The surface to keep in mind is a short helix and the loops on either side of it, where a methionine sits among glutamates, alanines and exposed backbone. It belongs to a helix-hairpin-helix domain-containing protein from Ideonella, and a 68-residue minibinder was modelled covering it with its second and third helices.

Here is the target, which may be one domain of the full protein: MKRRHWLVGCLACPVALCAAEATLEVNQANQAELEMLPGVGPALSEAILAERRRGGPFPDWRALQRRVKGLGPATARRLSQAGLRVNGVAY

And here is the starting binder: SIIATIKLFIRIYRLAKSSSAKRKILRIGLRTLRMYRNGEISESQAYANGELMLRLFRAQGLLSDEEQ

Structure prediction before any mutation:
Amino acid sequence: MKRRHWLVGCLACPVALCAAEATLEVNQANQAELEMLPGVGPALSEAILAERRRGGPFPDWRALQRRVKGLGPATARRLSQAGLRVNGVAY
Amino acid sequence: SIIATIKLFIRIYRLAKSSSAKRKILRIGLRTLRMYRNGEISESQAYANGELMLRLFRAQGLLSDEEQ
């Protein structure tokens, strides 16, 4: 008398869990991908990409925020919650 | 194929809840197709962009959740 049928659904729903955890690596994202994030328009996406080209990959969130204007703590938190990562690390 | 990518972007566009979301989807979709045409991404990468948009915009609450 163990299992509920909803547990079978859990076994069959692993794709839904993967979909809920979509992430985006800032050091590999293209402009189209960056603009998918909330509050990232053409200006911010171009600034991120320009700094990545100029100064190389971002080693951590602090470097990202220092090199790219407009990435305050609230913005960084929102982007991390939407899936943005720096070397796989959330904010 | 690239046709599948276009169909995926059209599907996401139809699911969008607001006109601002629709405009963003159109802008990003057109950029994706331009990058493909210019050889900057492969057709599989273009399709992956569409799949990523579906996941991210759904998580942001920008899309209707009726389609399954």

Every structure and every effect on binding that you will meet was computed, and none was measured.

At the start, the binder's second helix brought K24 to the backbone of target E35 and L37, and paired R27 and R31 with the charge of E35. Binder I28 lay against target M36, as did N49, L52, M53, L56 and F57 from the third helix, while Q60 hydrogen-bonded to its backbone. Each trial edited the running best, which at first was this design.

We begin in the third helix, where L56->M was predicted to produce about the same binding as the running best. The leucine had touched target A22 and M36, and the methionine kept M36 while exchanging A22 for L37. One greasy side chain apparently served as well as the other, and the leucine stayed.

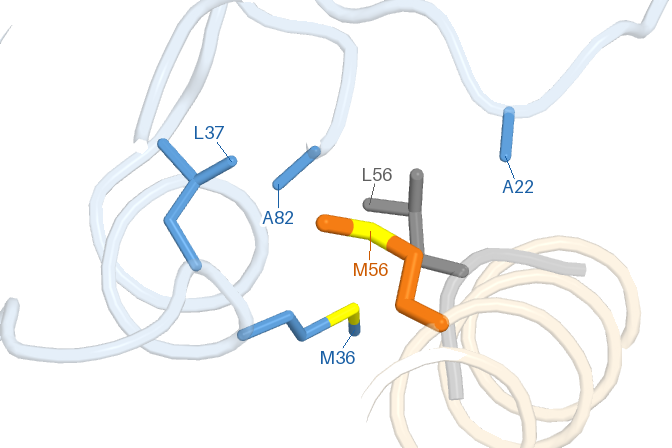
The L56->M edit near target A22, M36, L37 and A82, with the old side chain in gray, the new one in orange and target residues in blue. Throughout, dashed lines are the polar contacts of just the one model drawn; the discussion ignores those that don't recur across predictions.

The Q60->A variant was predicted to engage the target less strongly than the running best did. The glutamine had hydrogen-bonded to the backbone of target M36 and rested against P38. Alanine, short and with no polar group to offer, made no lasting contact, and binder R55 also let go of target A22. Reach seemed to matter here, so the edit was dropped.

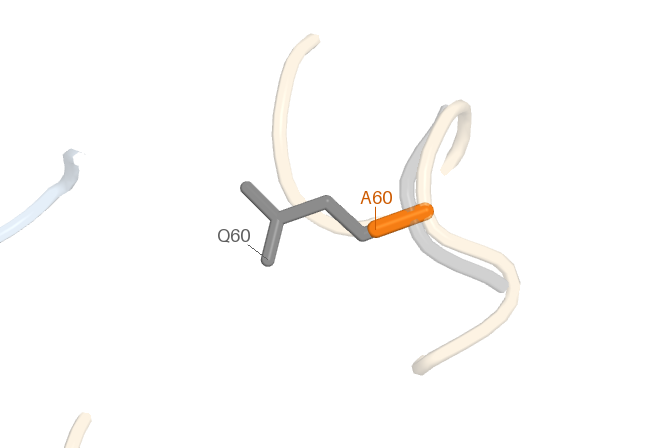
The Q60->A edit, with the old binder laid onto the new pose and no target residue near enough to draw.

Next, the variant combining R27->P and F57->Y showed poorer predicted binding. Proline gave up the salt bridge to target E35, while tyrosine touched M36 as the phenylalanine had. Binder Q60 lost its backbone hydrogen bond and picked up target A82. Proline tends to disrupt a helix, which makes it a suspect, but this trial could not separate the two edits. Neither was kept.

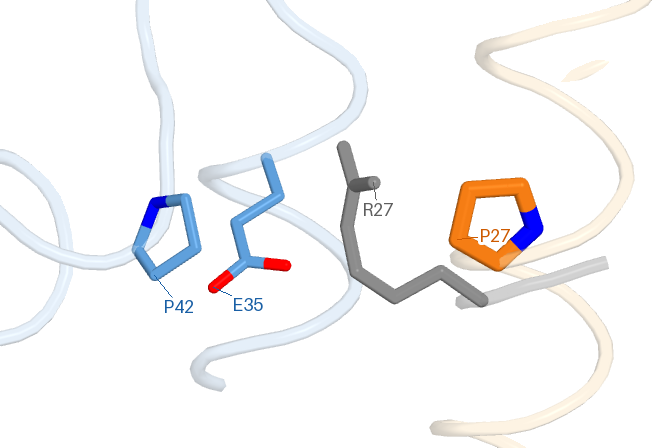
The R27->P edit, shown with target E35 and P42.

F57->I on its own produced looser predicted binding than the running best. The phenylalanine ring had lain against target M36, and isoleucine only grazed it. Being hydrophobic was evidently not enough, perhaps because the shorter, branched side chain could not fill the same space. Phenylalanine remained.

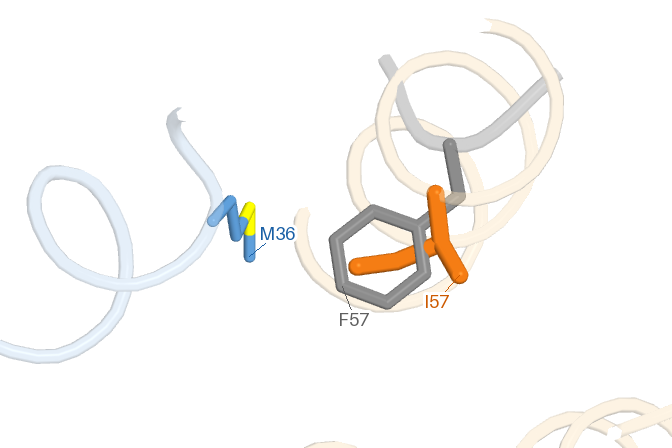
The F57->I edit beside target M36.

The variant carrying I28->V and G29->M, both in the second helix, was predicted to engage the target far more strongly than the running best did. Valine kept the isoleucine's contacts with target E35 and M36 but lost A32, and position 29 had no stable contact before or after. Elsewhere, binder K24 gained a hydrogen bond to the backbone of target V40 and Q60 met A82, while R55 loosened from A22, F57 loosened from M36, and Q60 lost its hydrogen bond.

Those mixed changes hardly explain so large a gain. A smaller residue at 28 may have let the helix settle differently, or replacing a flexible glycine may have steadied it. We cannot credit either edit alone, and both went into the new running best.

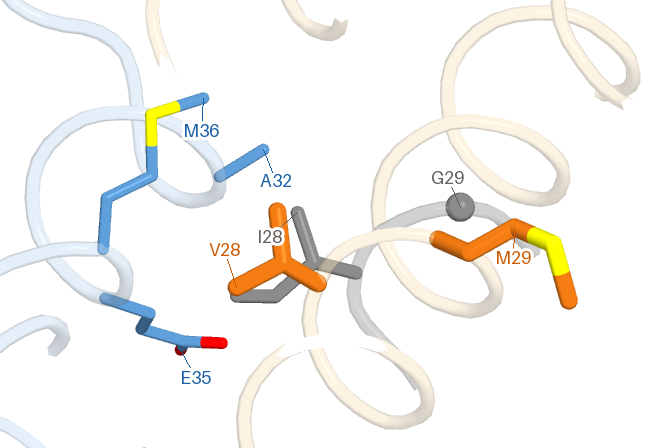
The I28->V and G29->M edits, shown with target A32, E35 and M36.

The R55->Y variant showed much poorer predicted binding. The arginine had only brushed target E21 and A22, whereas tyrosine lay against A22 and hydrogen-bonded to the backbone of A20. Binder V28, F57 and Q60 regained earlier contacts too, but K24 lost its bond to target V40, and L56 lost A22. Notice that more contact at the edited position did not make a better design. The ring may have shifted the binder unfavorably, though the contacts leave the cause open. Arginine stayed.

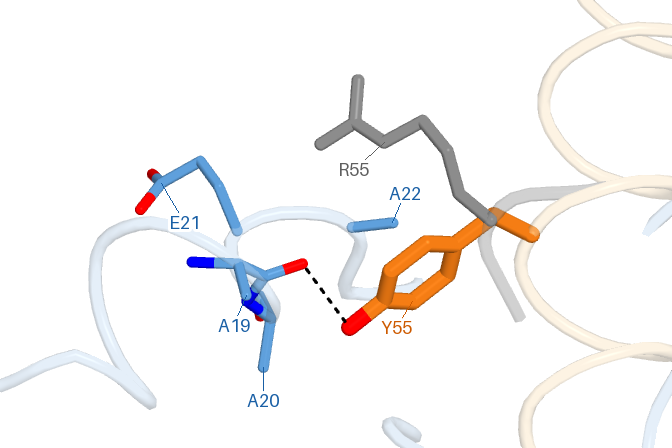
The R55->Y edit alongside target A19, A20, E21 and A22.

L56->N produced far looser binding in the prediction. Where leucine had sat against target A22 and M36, asparagine merely skimmed M36 and A82. Binder L52 traded target E33 for A22, and Q60 slipped off A82. Since methionine had been tolerated here, the likely lesson was that this spot needed a nonpolar side chain and had little to offer a short amide. The edit was discarded.

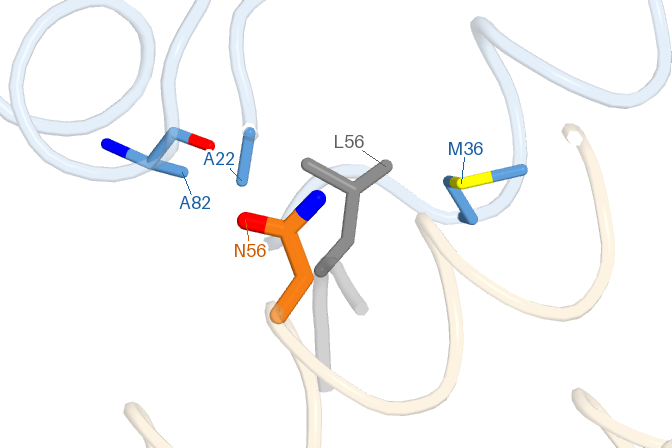
The L56->N edit with target A22, M36 and A82.

The N49->S variant was predicted to engage the target more strongly than the running best did. Asparagine had leaned on target M36. Serine instead sat against E33 and hydrogen-bonded to both N30 and E33, while binder V28 recovered target A32 and F57 recovered M36. A small hydroxyl probably suited this polar corner and left room for the rest to close in. This became the running best.

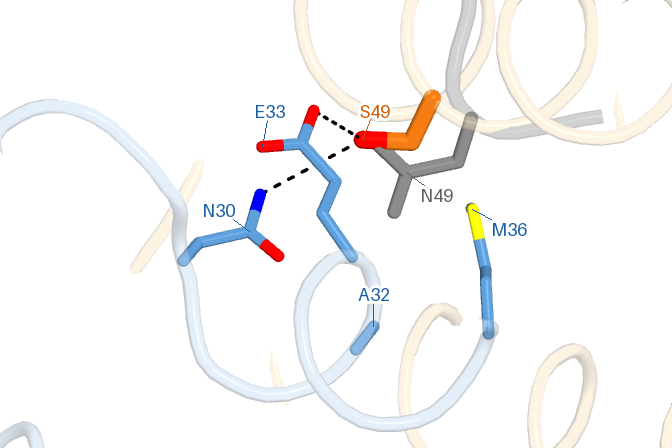
The N49->S edit among target N30, A32, E33 and M36.

The L52->F variant showed much poorer predicted binding. Leucine had touched target E33 and M36. Phenylalanine kept M36 but left E33 for A22 and L24, and the binder's neighboring S49 and L56 lost their packing against E33 and A22, respectively. The ring seems to have crowded a place that leucine already fitted, and it was not carried forward.

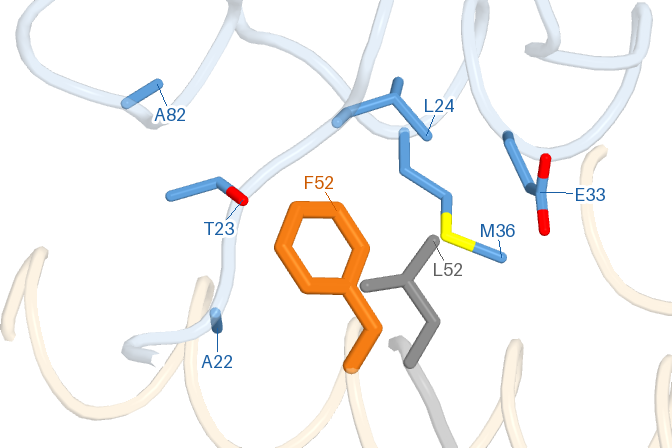
The L52->F edit, shown with target A22, T23, L24, E33, M36 and A82.

Q60->R, compared with the running best, produced tighter predicted binding. By now the glutamine was making only glancing contact with target P38 and A82. Arginine lay against both and restored the hydrogen bond to the backbone of M36, while binder K24 added contact with target E35, and L56 with T23. A long side chain tipped with hydrogen-bond donors plausibly reached the backbone carbonyl more easily. R60 joined the running best.

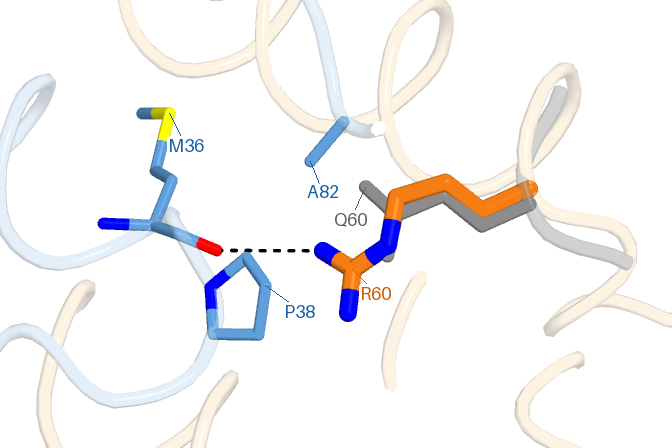
The Q60->R edit near target M36, P38 and A82.

The R60->D variant was predicted to engage the target less strongly than that new running best did. Aspartate lost the bond to target M36 and the contact with P38, and only brushed Q81 and A82. Like alanine earlier, it was short and had no side-chain hydrogen to donate to a carbonyl, which probably explains both results. Arginine was retained.

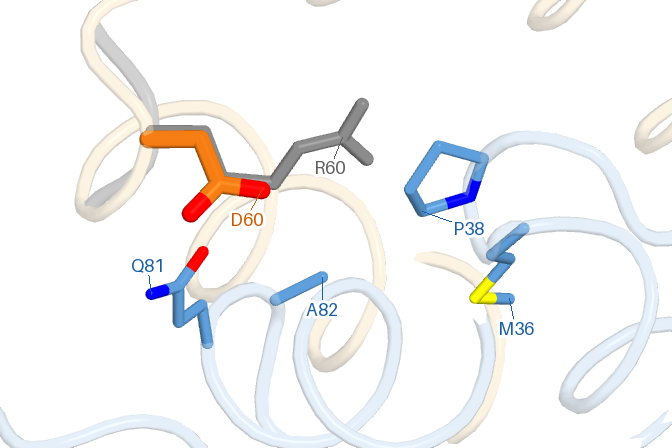
The R60->D edit with target M36, P38, Q81 and A82.

The R55->K variant showed essentially unchanged predicted binding. Both side chains just grazed target A22, as you might expect when one flexible, positive residue replaces another at the rim of an interface. The running best kept its arginine.

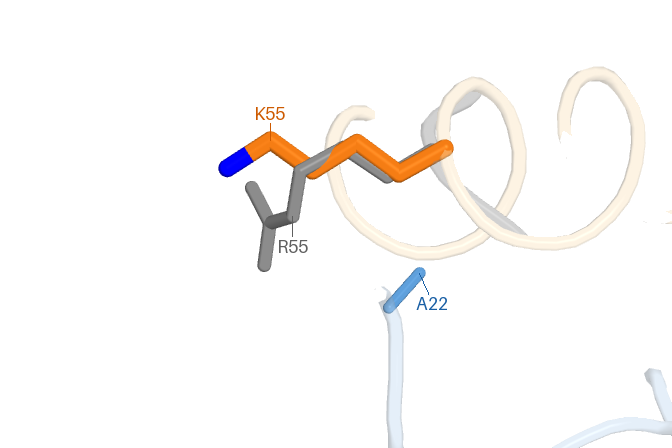
The R55->K edit beside target A22.

F57->K produced looser predicted binding than the running best. Lysine replaced the ring's contact with target M36 by a hydrogen bond to that residue's backbone, and binder R60 lost its own bond there. The two may have competed for the same carbonyl, so that packing was given up for no net gain. As with isoleucine, the ring's fit against M36 went missing, and F57 stayed.

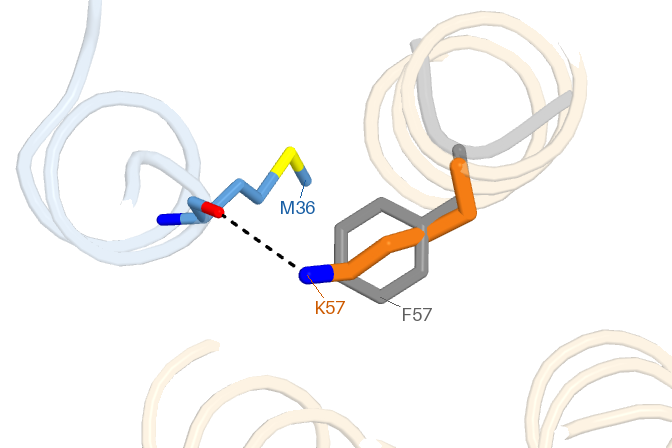
The F57->K edit next to target M36.

The variant with K24->E and M35->R was predicted to engage the target far less strongly than the running best did. Binder K24 had hydrogen-bonded to the backbone of target E35, L37 and V40, and binder M35 had lain along target N30, Q31 and A32. The variant could not be placed reliably on the target, so we have no new contacts to read. Glutamate would be a poor partner for backbone carbonyls and the acidic E35, but the arginine might also have done harm. Both edits were dropped.

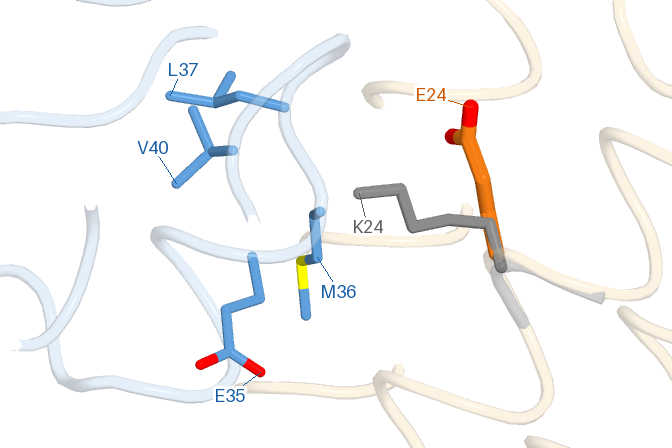
The K24->E edit, with the variant laid onto the earlier design's pose near target E35, M36, L37 and V40.

The M53->Y variant showed much poorer predicted binding. Methionine had touched target M36, and tyrosine spread onto A32 and E33 as well. Binder I25 picked up M36, but binder L52 lost it, and binder M35 came away from target Q31 and A32. The bulky ring probably made its contacts by displacing others, so methionine stayed.

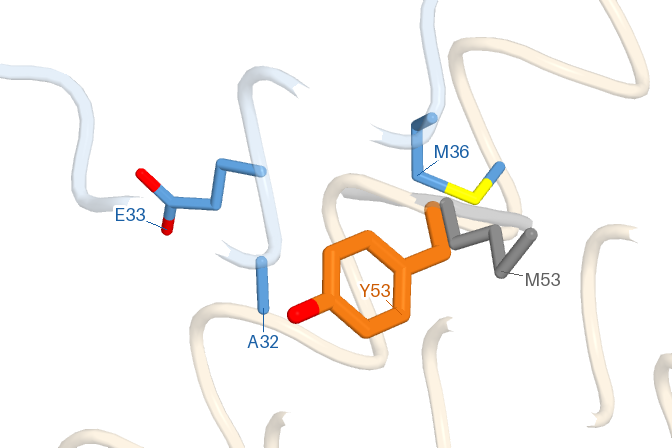
The M53->Y edit against target A32, E33 and M36.

S49->M, set against the running best, produced looser predicted binding. Methionine touched target N30 and E33 but lacked the serine's hydrogen bonds to them. Binder R31 gained a hydrogen bond to target Q31, yet V28 lost A32, and binder M35 lost Q31 and A32. As with asparagine, a larger side chain seemed to fit this corner less well, and serine was kept.

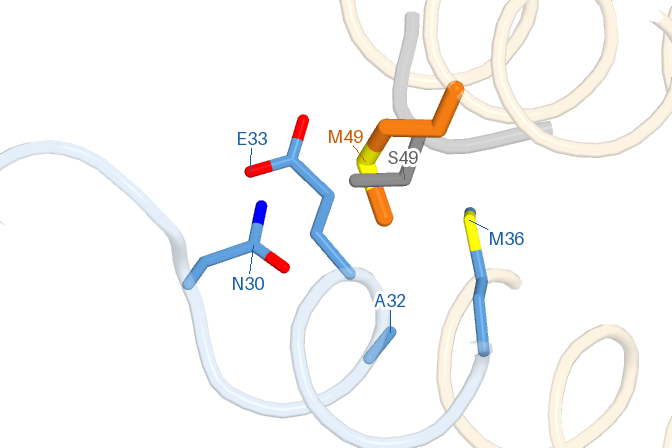
The S49->M edit among target N30, A32, E33 and M36.

That left the best design overall carrying I28->V, G29->M, N49->S and Q60->R. It had a confidently modelled interface and was predicted to bind far better than the starting design.

Here is its sequence: SIIATIKLFIRIYRLAKSSSAKRKILRVMLRTLRMYRNGEISESQAYASGELMLRLFRARGLLSDEEQ

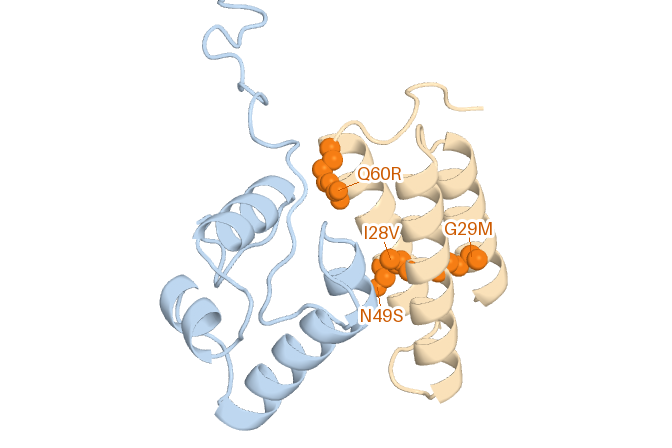
The whole final complex, with the target in pale blue, the binder in pale orange and the side chains that differ from the start as orange spheres.

So what does this target want from a binder? The predictions favor a close-fitting nonpolar surround for target M36, built from binder V28, L52, M53, L56 and F57. They favor leucine or methionine at 56 and the phenylalanine ring at 57, with valine at 28 and methionine at 29 supported only as a pair.

Around that core, they favor a small hydroxyl at binder 49 for target N30 and E33, and a long hydrogen-bond donor at 60 for the backbone of M36. The best model also had binder K24 bonded to the target's backbone, R31 paired with target E35, and binder M35 along target N30 to A32, although none of these was tested alone. At the rim, binder 55 accepted arginine or lysine.

The predictions argue against aromatic bulk at binder 52, 53 and 55, a short polar residue at 56, larger side chains at 49, and short or acidic ones at 60. Above all, they favor edits that leave the neighboring contacts intact, because a side chain that touched more of this target often did so while others lost their hold.